Scientist: The target is the ascorbate-specific PTS system EIIA component from Bacillota: MSEAIDWQDSIVKAGNILLSHQDIKGRYIEAMIQKVKDYGQYIVIAPGIAMPHARPEEGALRTSVAIMTLKEPVVFGHRQNDPVRIIICLAAVDNSAHLEALSDIADIFGDQEKLESILCQTDAEGIYDLLV

The starting design is a 93-residue minibinder: SKIKEELREFAEELEKERKKYKELEEKDKDEAIAVLRRFRSRYMKFFLKMFKGNEINARFFILLFHYYFDSDDGDLLEEIMDIIEKEIEKFNQ

Here is the predicted structure of the unmutated complex.
Amino acid sequence: MSEAIDWQDSIVKAGNILLSHQDIKGRYIEAMIQKVKDYGQYIVIAPGIAMPHARPEEGALRTSVAIMTLKEPVVFGHRQNDPVRIIICLAAVDNSAHLEALSDIADIFGDQEKLESILCQTDAEGIYDLLV
Amino acid sequence: SKIKEELREFAEELEKERKKYKELEEKDKDEAIAVLRRFRSRYMKFFLKMFKGNEINARFFILLFHYYFDSDDGDLLEEIMDIIEKEIEKFNQ
């Protein structure tokens, strides 16, 4: 499990997993934060779960996902789904890859067994998967 | 069917509101964002109805239309509607 100071730091840390695998440029992390500042907490999609993402042209180099669990939850300001403990950070290289990844992640949310498996991985700093 | 007609109406509104968003995006970003937020508020009830009150599934589609509004590719509408239709079918199995 990872530690984060606030919601911005949680996105930085999850994005750094993708950055360390050279799947994104640094500006992709800035883009993800700016989407939340512009559009609000729309990325908090379930109790305790946020899925930050930005557009392919904003710095995605490979299609990948990082799933990070937080030792202490952070507040995004979402009236119903705060606080957030799970950050699902997505990068995709084009529109079709992005939509496909969103659909795959939605299937995980609908599968209690898969969701529980992800949540039980408490010893990792994060989970990384290349979606090619 | 009634669901298919409602989805057709949603797709028409989605395309119309995205056009409005893109027309405003460079001229008045605050108003463009307001268009998006009003559309989001308006259609949250619609997706909650489609998913029988399941907020997780309904919020997934909020992400899809945010992506579409943010996109420079207006041709994504058909792909997004195919995804929505398939997810509603899966949910009702």

Where do they meet?

Colleague: Binder helix 2 lies against target Asp38 and Tyr39, helix 3 crosses the loops around Tyr42 and Ile45, and helices 3 and 4 cover the target helix from Asn95 to Asp107. All structures and outcomes here are model predictions, with nothing measured. Each mutant is compared with the baseline, the best design so far.

Scientist: Take F60N with L76R. Binder Phe60 rests on target Leu102, Ser103 and Ala106, and Leu76 on Asn95. Is this mutant predicted to bind more tightly?

Colleague: No, far less tightly, and it has no reliable pose. Replacing two hydrophobic side chains with polar ones probably spoils the packing, though either could be responsible.

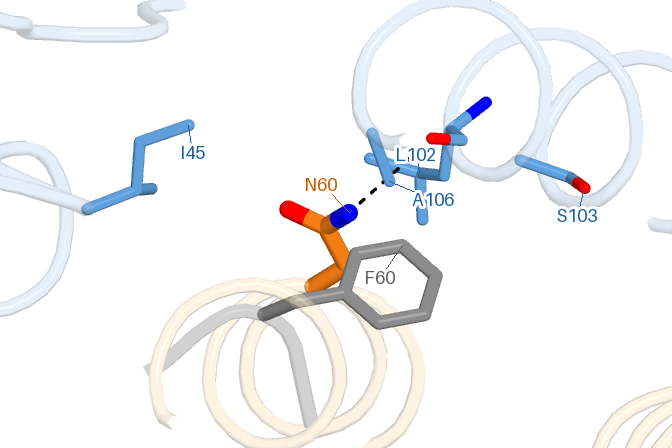
F60N near target Leu102, Ser103 and Ala106, with the old side chain gray, the new one orange and target residues blue. In every panel, a dashed line is a polar contact in that particular model; the description keeps to bonds found in a majority of the models.

Scientist: Now R59N with L63V. Arg59 touches target Ile45 and hydrogen-bonds to His78 and Gln80, while Leu63 contacts Tyr42, Ile43, Ile45, Met51 and His53. Would the modelled binding be worse?

Colleague: No, better, and both mutations enter the baseline. Asn59 hydrogen-bonds to target Ile45's backbone, and Val63 meets Leu102, although binder Glu87 loses its bond to target Ser103. Shorter side chains may seat helix 3 more comfortably.

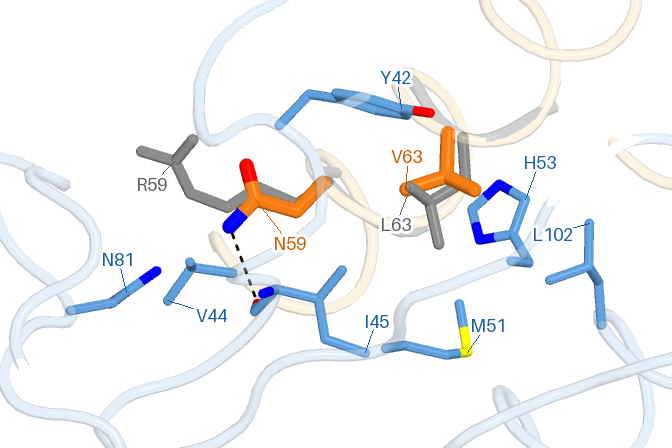
R59N and L63V amid target Tyr42, Ile45, His53 and Leu102.

Scientist: Binder Ile56 sits against target Ala46 and Phe109. Does I56T reduce the predicted affinity?

Colleague: No, it leaves it about level, so Ile56 stays. Thr56 keeps Ala46 but loses Phe109. Its similar branched shape may be adequate here.

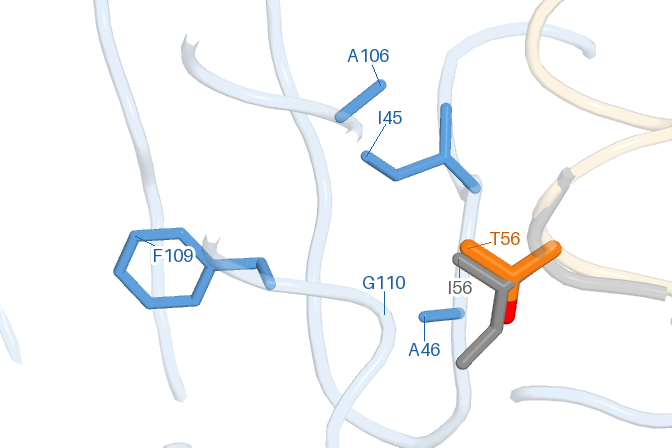
I56T beside target Ala46 and Phe109.

Scientist: Binder Lys29 forms a salt bridge with target Asp38, and Arg37 bonds to that residue's backbone. Do K29L and R37A together strengthen the hold?

Colleague: No, predicted binding gets weaker. Leu29 only grazes Asp38, Ala37 has no lasting contact, and binder Arg40 loses its bond to target Tyr39's backbone. Helix 2 probably misses those polar anchors.

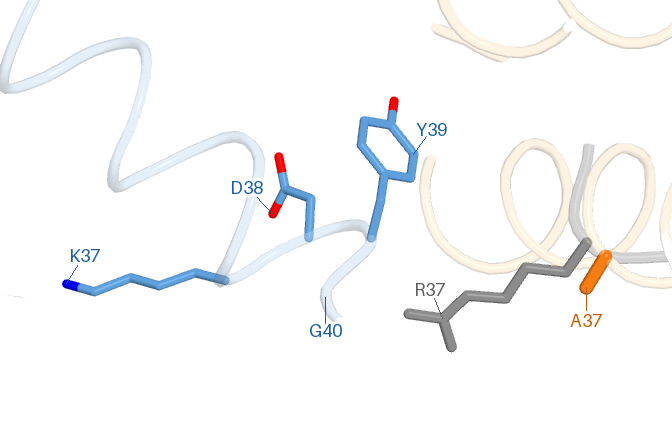
R37A near target Asp38 and Tyr39.

Scientist: Binder Glu87 lies near target Asp107, both negative. Tell me whether E87A affects binding.

Colleague: It seems to: predicted binding weakens sharply. Ala87 makes no stable contact, and target Leu99 trades binder Tyr67 for Leu64. Relieving the repulsion is apparently not enough, and alanine may be too small to support this edge.

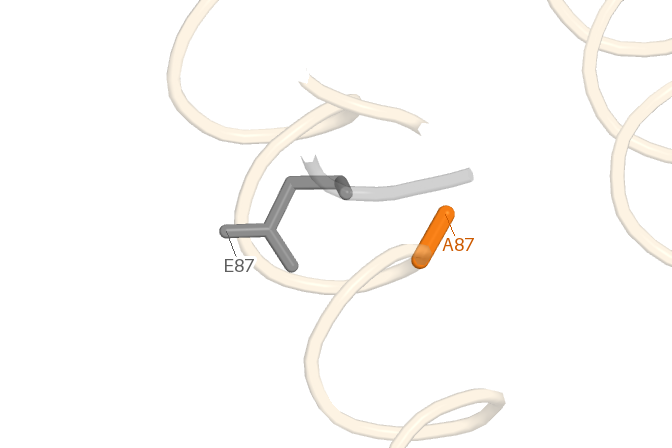
E87A, with the old binder laid onto the new pose and no target residue near enough to draw.

Scientist: Asp73, in a binder loop, just brushes target Asn95. Is the D73A mutant expected to bind more tightly?

Colleague: No, much less tightly, with no dependable pose. That faint contact doesn't explain it. Aspartate might stabilize the turn into helix 4.

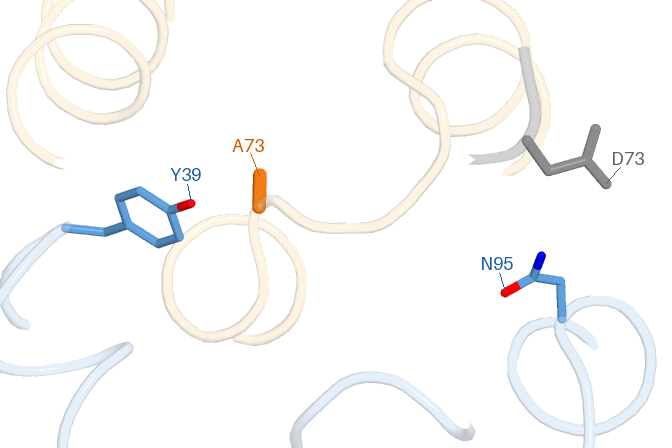
D73A laid onto the earlier design's pose, near target Tyr39 and Asn95.

Scientist: Binder Glu55 hydrogen-bonds to target Gln80. Would E55N bind less well?

Colleague: No, about as well in the model, so it isn't adopted. Asn55 makes the same bond, suggesting that the charge is dispensable.

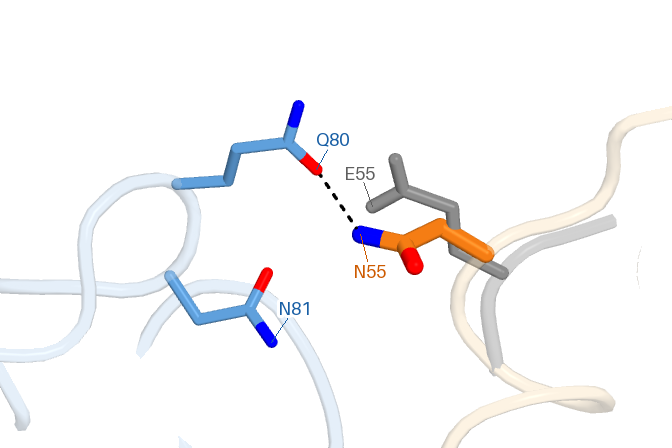
E55N beside target Gln80 and Asn81.

Scientist: Consider L76Y with E79A. Leu76 touches target Asn95, while Glu79 bonds to Ser96 and leans on Leu99. Do they reduce the computed affinity?

Colleague: Yes, greatly. Tyr76 reaches both Asn95 and Leu99, but Ala79 gives up Ser96, and binder Tyr67 stops packing against Asn95 and Leu99. The new ring may displace Tyr67, or the lost hydrogen bond may matter more.

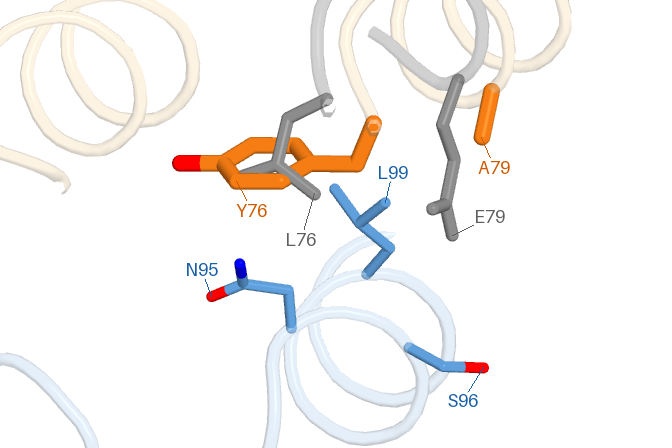
L76Y and E79A facing target Asn95, Ser96 and Leu99.

Scientist: Binder Tyr67 contacts target Pro56, His98 and Leu99 and hydrogen-bonds to Asn95. Does Y67H strengthen binding?

Colleague: No, the prediction is weaker binding. His67 retains the Asn95 bond and the His98 contact but loses Pro56 and Leu99. The smaller, more polar ring probably fills this space less well.

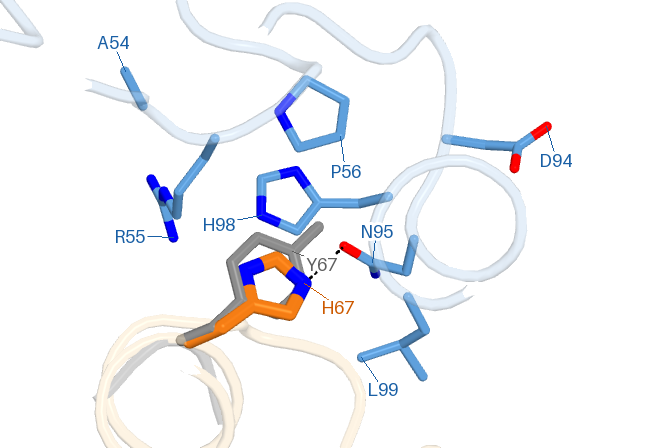
Y67H among target Pro56, Asn95, His98 and Leu99.

Scientist: Asn59 bonds to target Ile45's backbone, and Glu87 remains near Asp107. Tell me whether N59H with E87L affects binding.

Colleague: It doesn't appear to in the model, so the baseline stands. His59 swaps the backbone bond for one to target His78, and Leu87 settles on Ala106. Both could be neutral, or a gain could offset a loss.

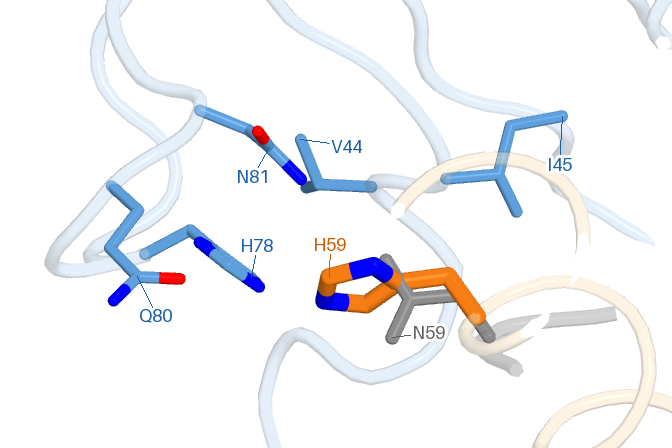
N59H near target Ile45, His78 and Gln80.

Scientist: What about K29E with L76F? Lys29 pairs with target Asp38, and Leu76 touches Asn95. Is tighter binding predicted?

Colleague: No, looser. Glu29 puts a negative charge beside Asp38. Phe76 adds target Leu99 while binder Tyr67 loses it, as happens with Tyr76. Repulsion and crowding are both plausible causes.

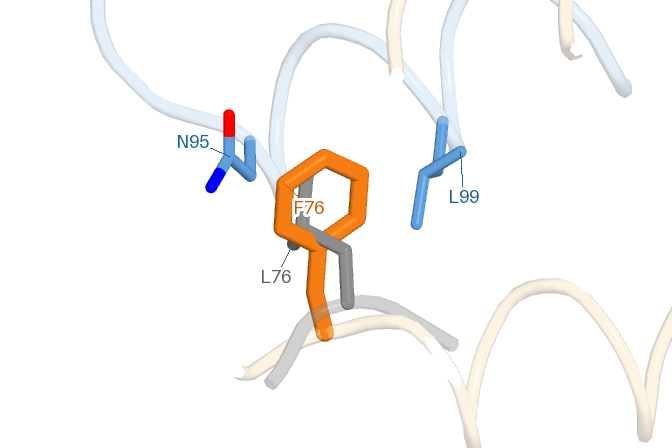
L76F against target Asn95 and Leu99.

Scientist: Glu79 bonds to target Ser96 and touches Leu99, and Glu87 neighbours Asp107. Would E79Q with E87F bind less well?

Colleague: No, it is predicted to bind better, and both join the baseline. Gln79 bonds to Ser96's side chain and backbone, while Phe87 spreads over Ser103, Ala106 and Asp107. Unlike alanine, the ring replaces repulsion with packing, which may help, but neither mutation's share is isolated.

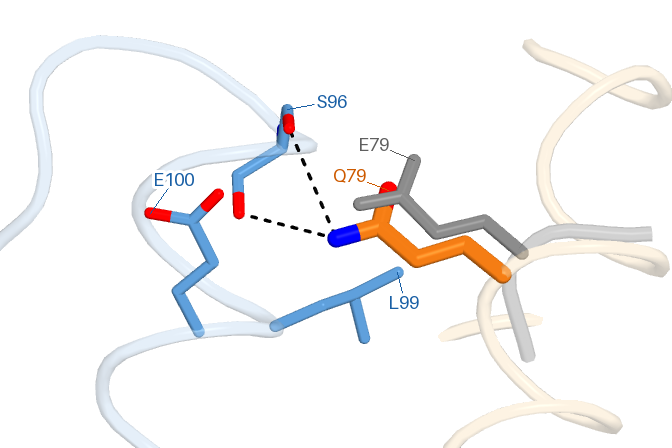
E79Q beside target Ser96, Leu99 and Glu100.

Scientist: Binder Ile33 rests on target Tyr39. Does I33Y lower the predicted affinity?

Colleague: No, it barely changes, and Ile33 remains. Tyr33 touches Asp38 as well as Tyr39, but the extra contact seems to add little.

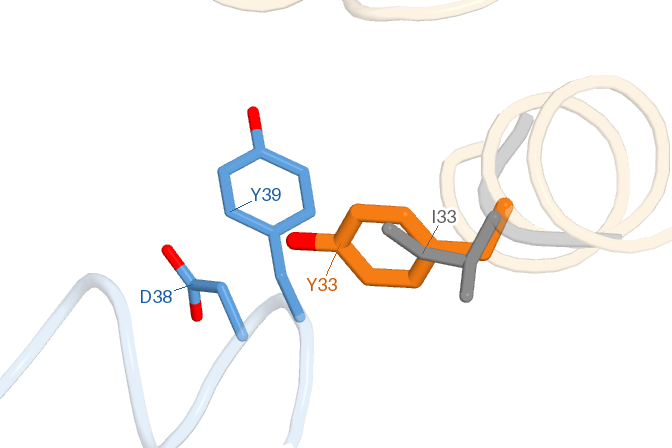
I33Y next to target Asp38 and Tyr39.

Scientist: Binder His66 lies against target Tyr39 and Tyr42. Does H66N strengthen the hold?

Colleague: Yes, predicted binding strengthens, and this becomes the baseline. Asn66 keeps both contacts and adds a hydrogen bond to Tyr42. The compact amide is probably better placed for that bond than the histidine ring.

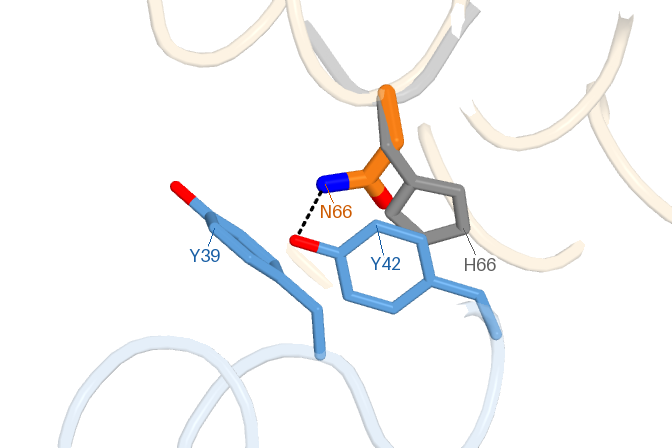
H66N with target Tyr39 and Tyr42.

Scientist: Ile33 touches target Tyr39, and Ile56 now contacts Ala46, Phe109 and Leu115. Tell me whether combining I33Y and I56T affects binding.

Colleague: It seems to: modelled binding weakens greatly, although each is neutral alone on an earlier baseline. Tyr33 bonds to target Asp38 while binder Lys29 loses its salt bridge there, and Thr56 keeps only Phe109. Disturbing both sites may be too much, or this baseline may depend more on Ile56.

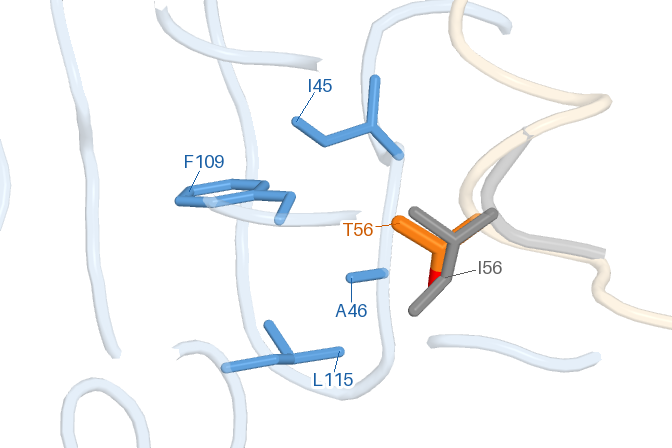
I56T near target Ala46, Phe109 and Leu115.

Scientist: Binder Tyr43 has no persistent target contact, and Phe60 covers target Leu102, Ser103 and Ala106. Is Y43A with F60I expected to bind more tightly?

Colleague: No, less tightly. Ala43 also stays clear, while Ile60 contacts Ile45, Ala106 and Phe109, leaving Leu102 and Ser103. Binder Asn66 loses its bond to target Tyr42. The flat ring may fit better, though losing Tyr43 could also unsettle the binder's fold.

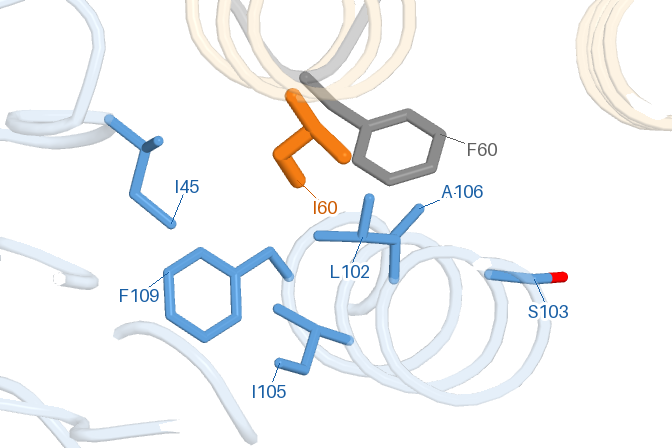
F60I among target Ile45, Leu102, Ala106 and Phe109.

Scientist: Which design comes out best?

Colleague: The one carrying R59N, L63V, H66N, E79Q and E87F, with a confidently modelled interface and far better predicted binding than the start: SKIKEELREFAEELEKERKKYKELEEKDKDEAIAVLRRFRSRYMKFFLKMFKGNEINANFFIVLFNYYFDSDDGDLLEQIMDIIEKFIEKFNQ

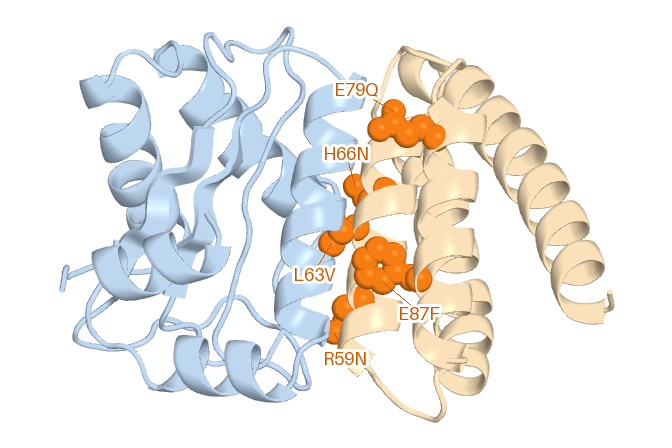
The final complex, with the target pale blue, the binder pale orange and side chains that differ from the start as orange spheres.

Scientist: So what does this target want from a binder?

Colleague: The predictions favor hydrophobic cover along its Asn95 to Asp107 helix, from binder Phe60, Val63, Tyr67, Leu76 and Phe87, with Ile56 on target Phe109. They favor neutral amides for hydrogen bonds: Asn59 to Ile45's backbone, Asn66 to Tyr42 and Gln79 to Ser96. The best design also keeps complementary charges, with binder Lys29 facing target Asp38, Asp70 facing Lys35 and Arg55, and Lys90 facing Asp107.

They argue against alanine at binder positions 73 or 87, histidine at 67, and assuming that neutral mutations combine safely. Replacing Lys29, Phe60 or Leu76 also looks risky, although that evidence comes only from double mutants.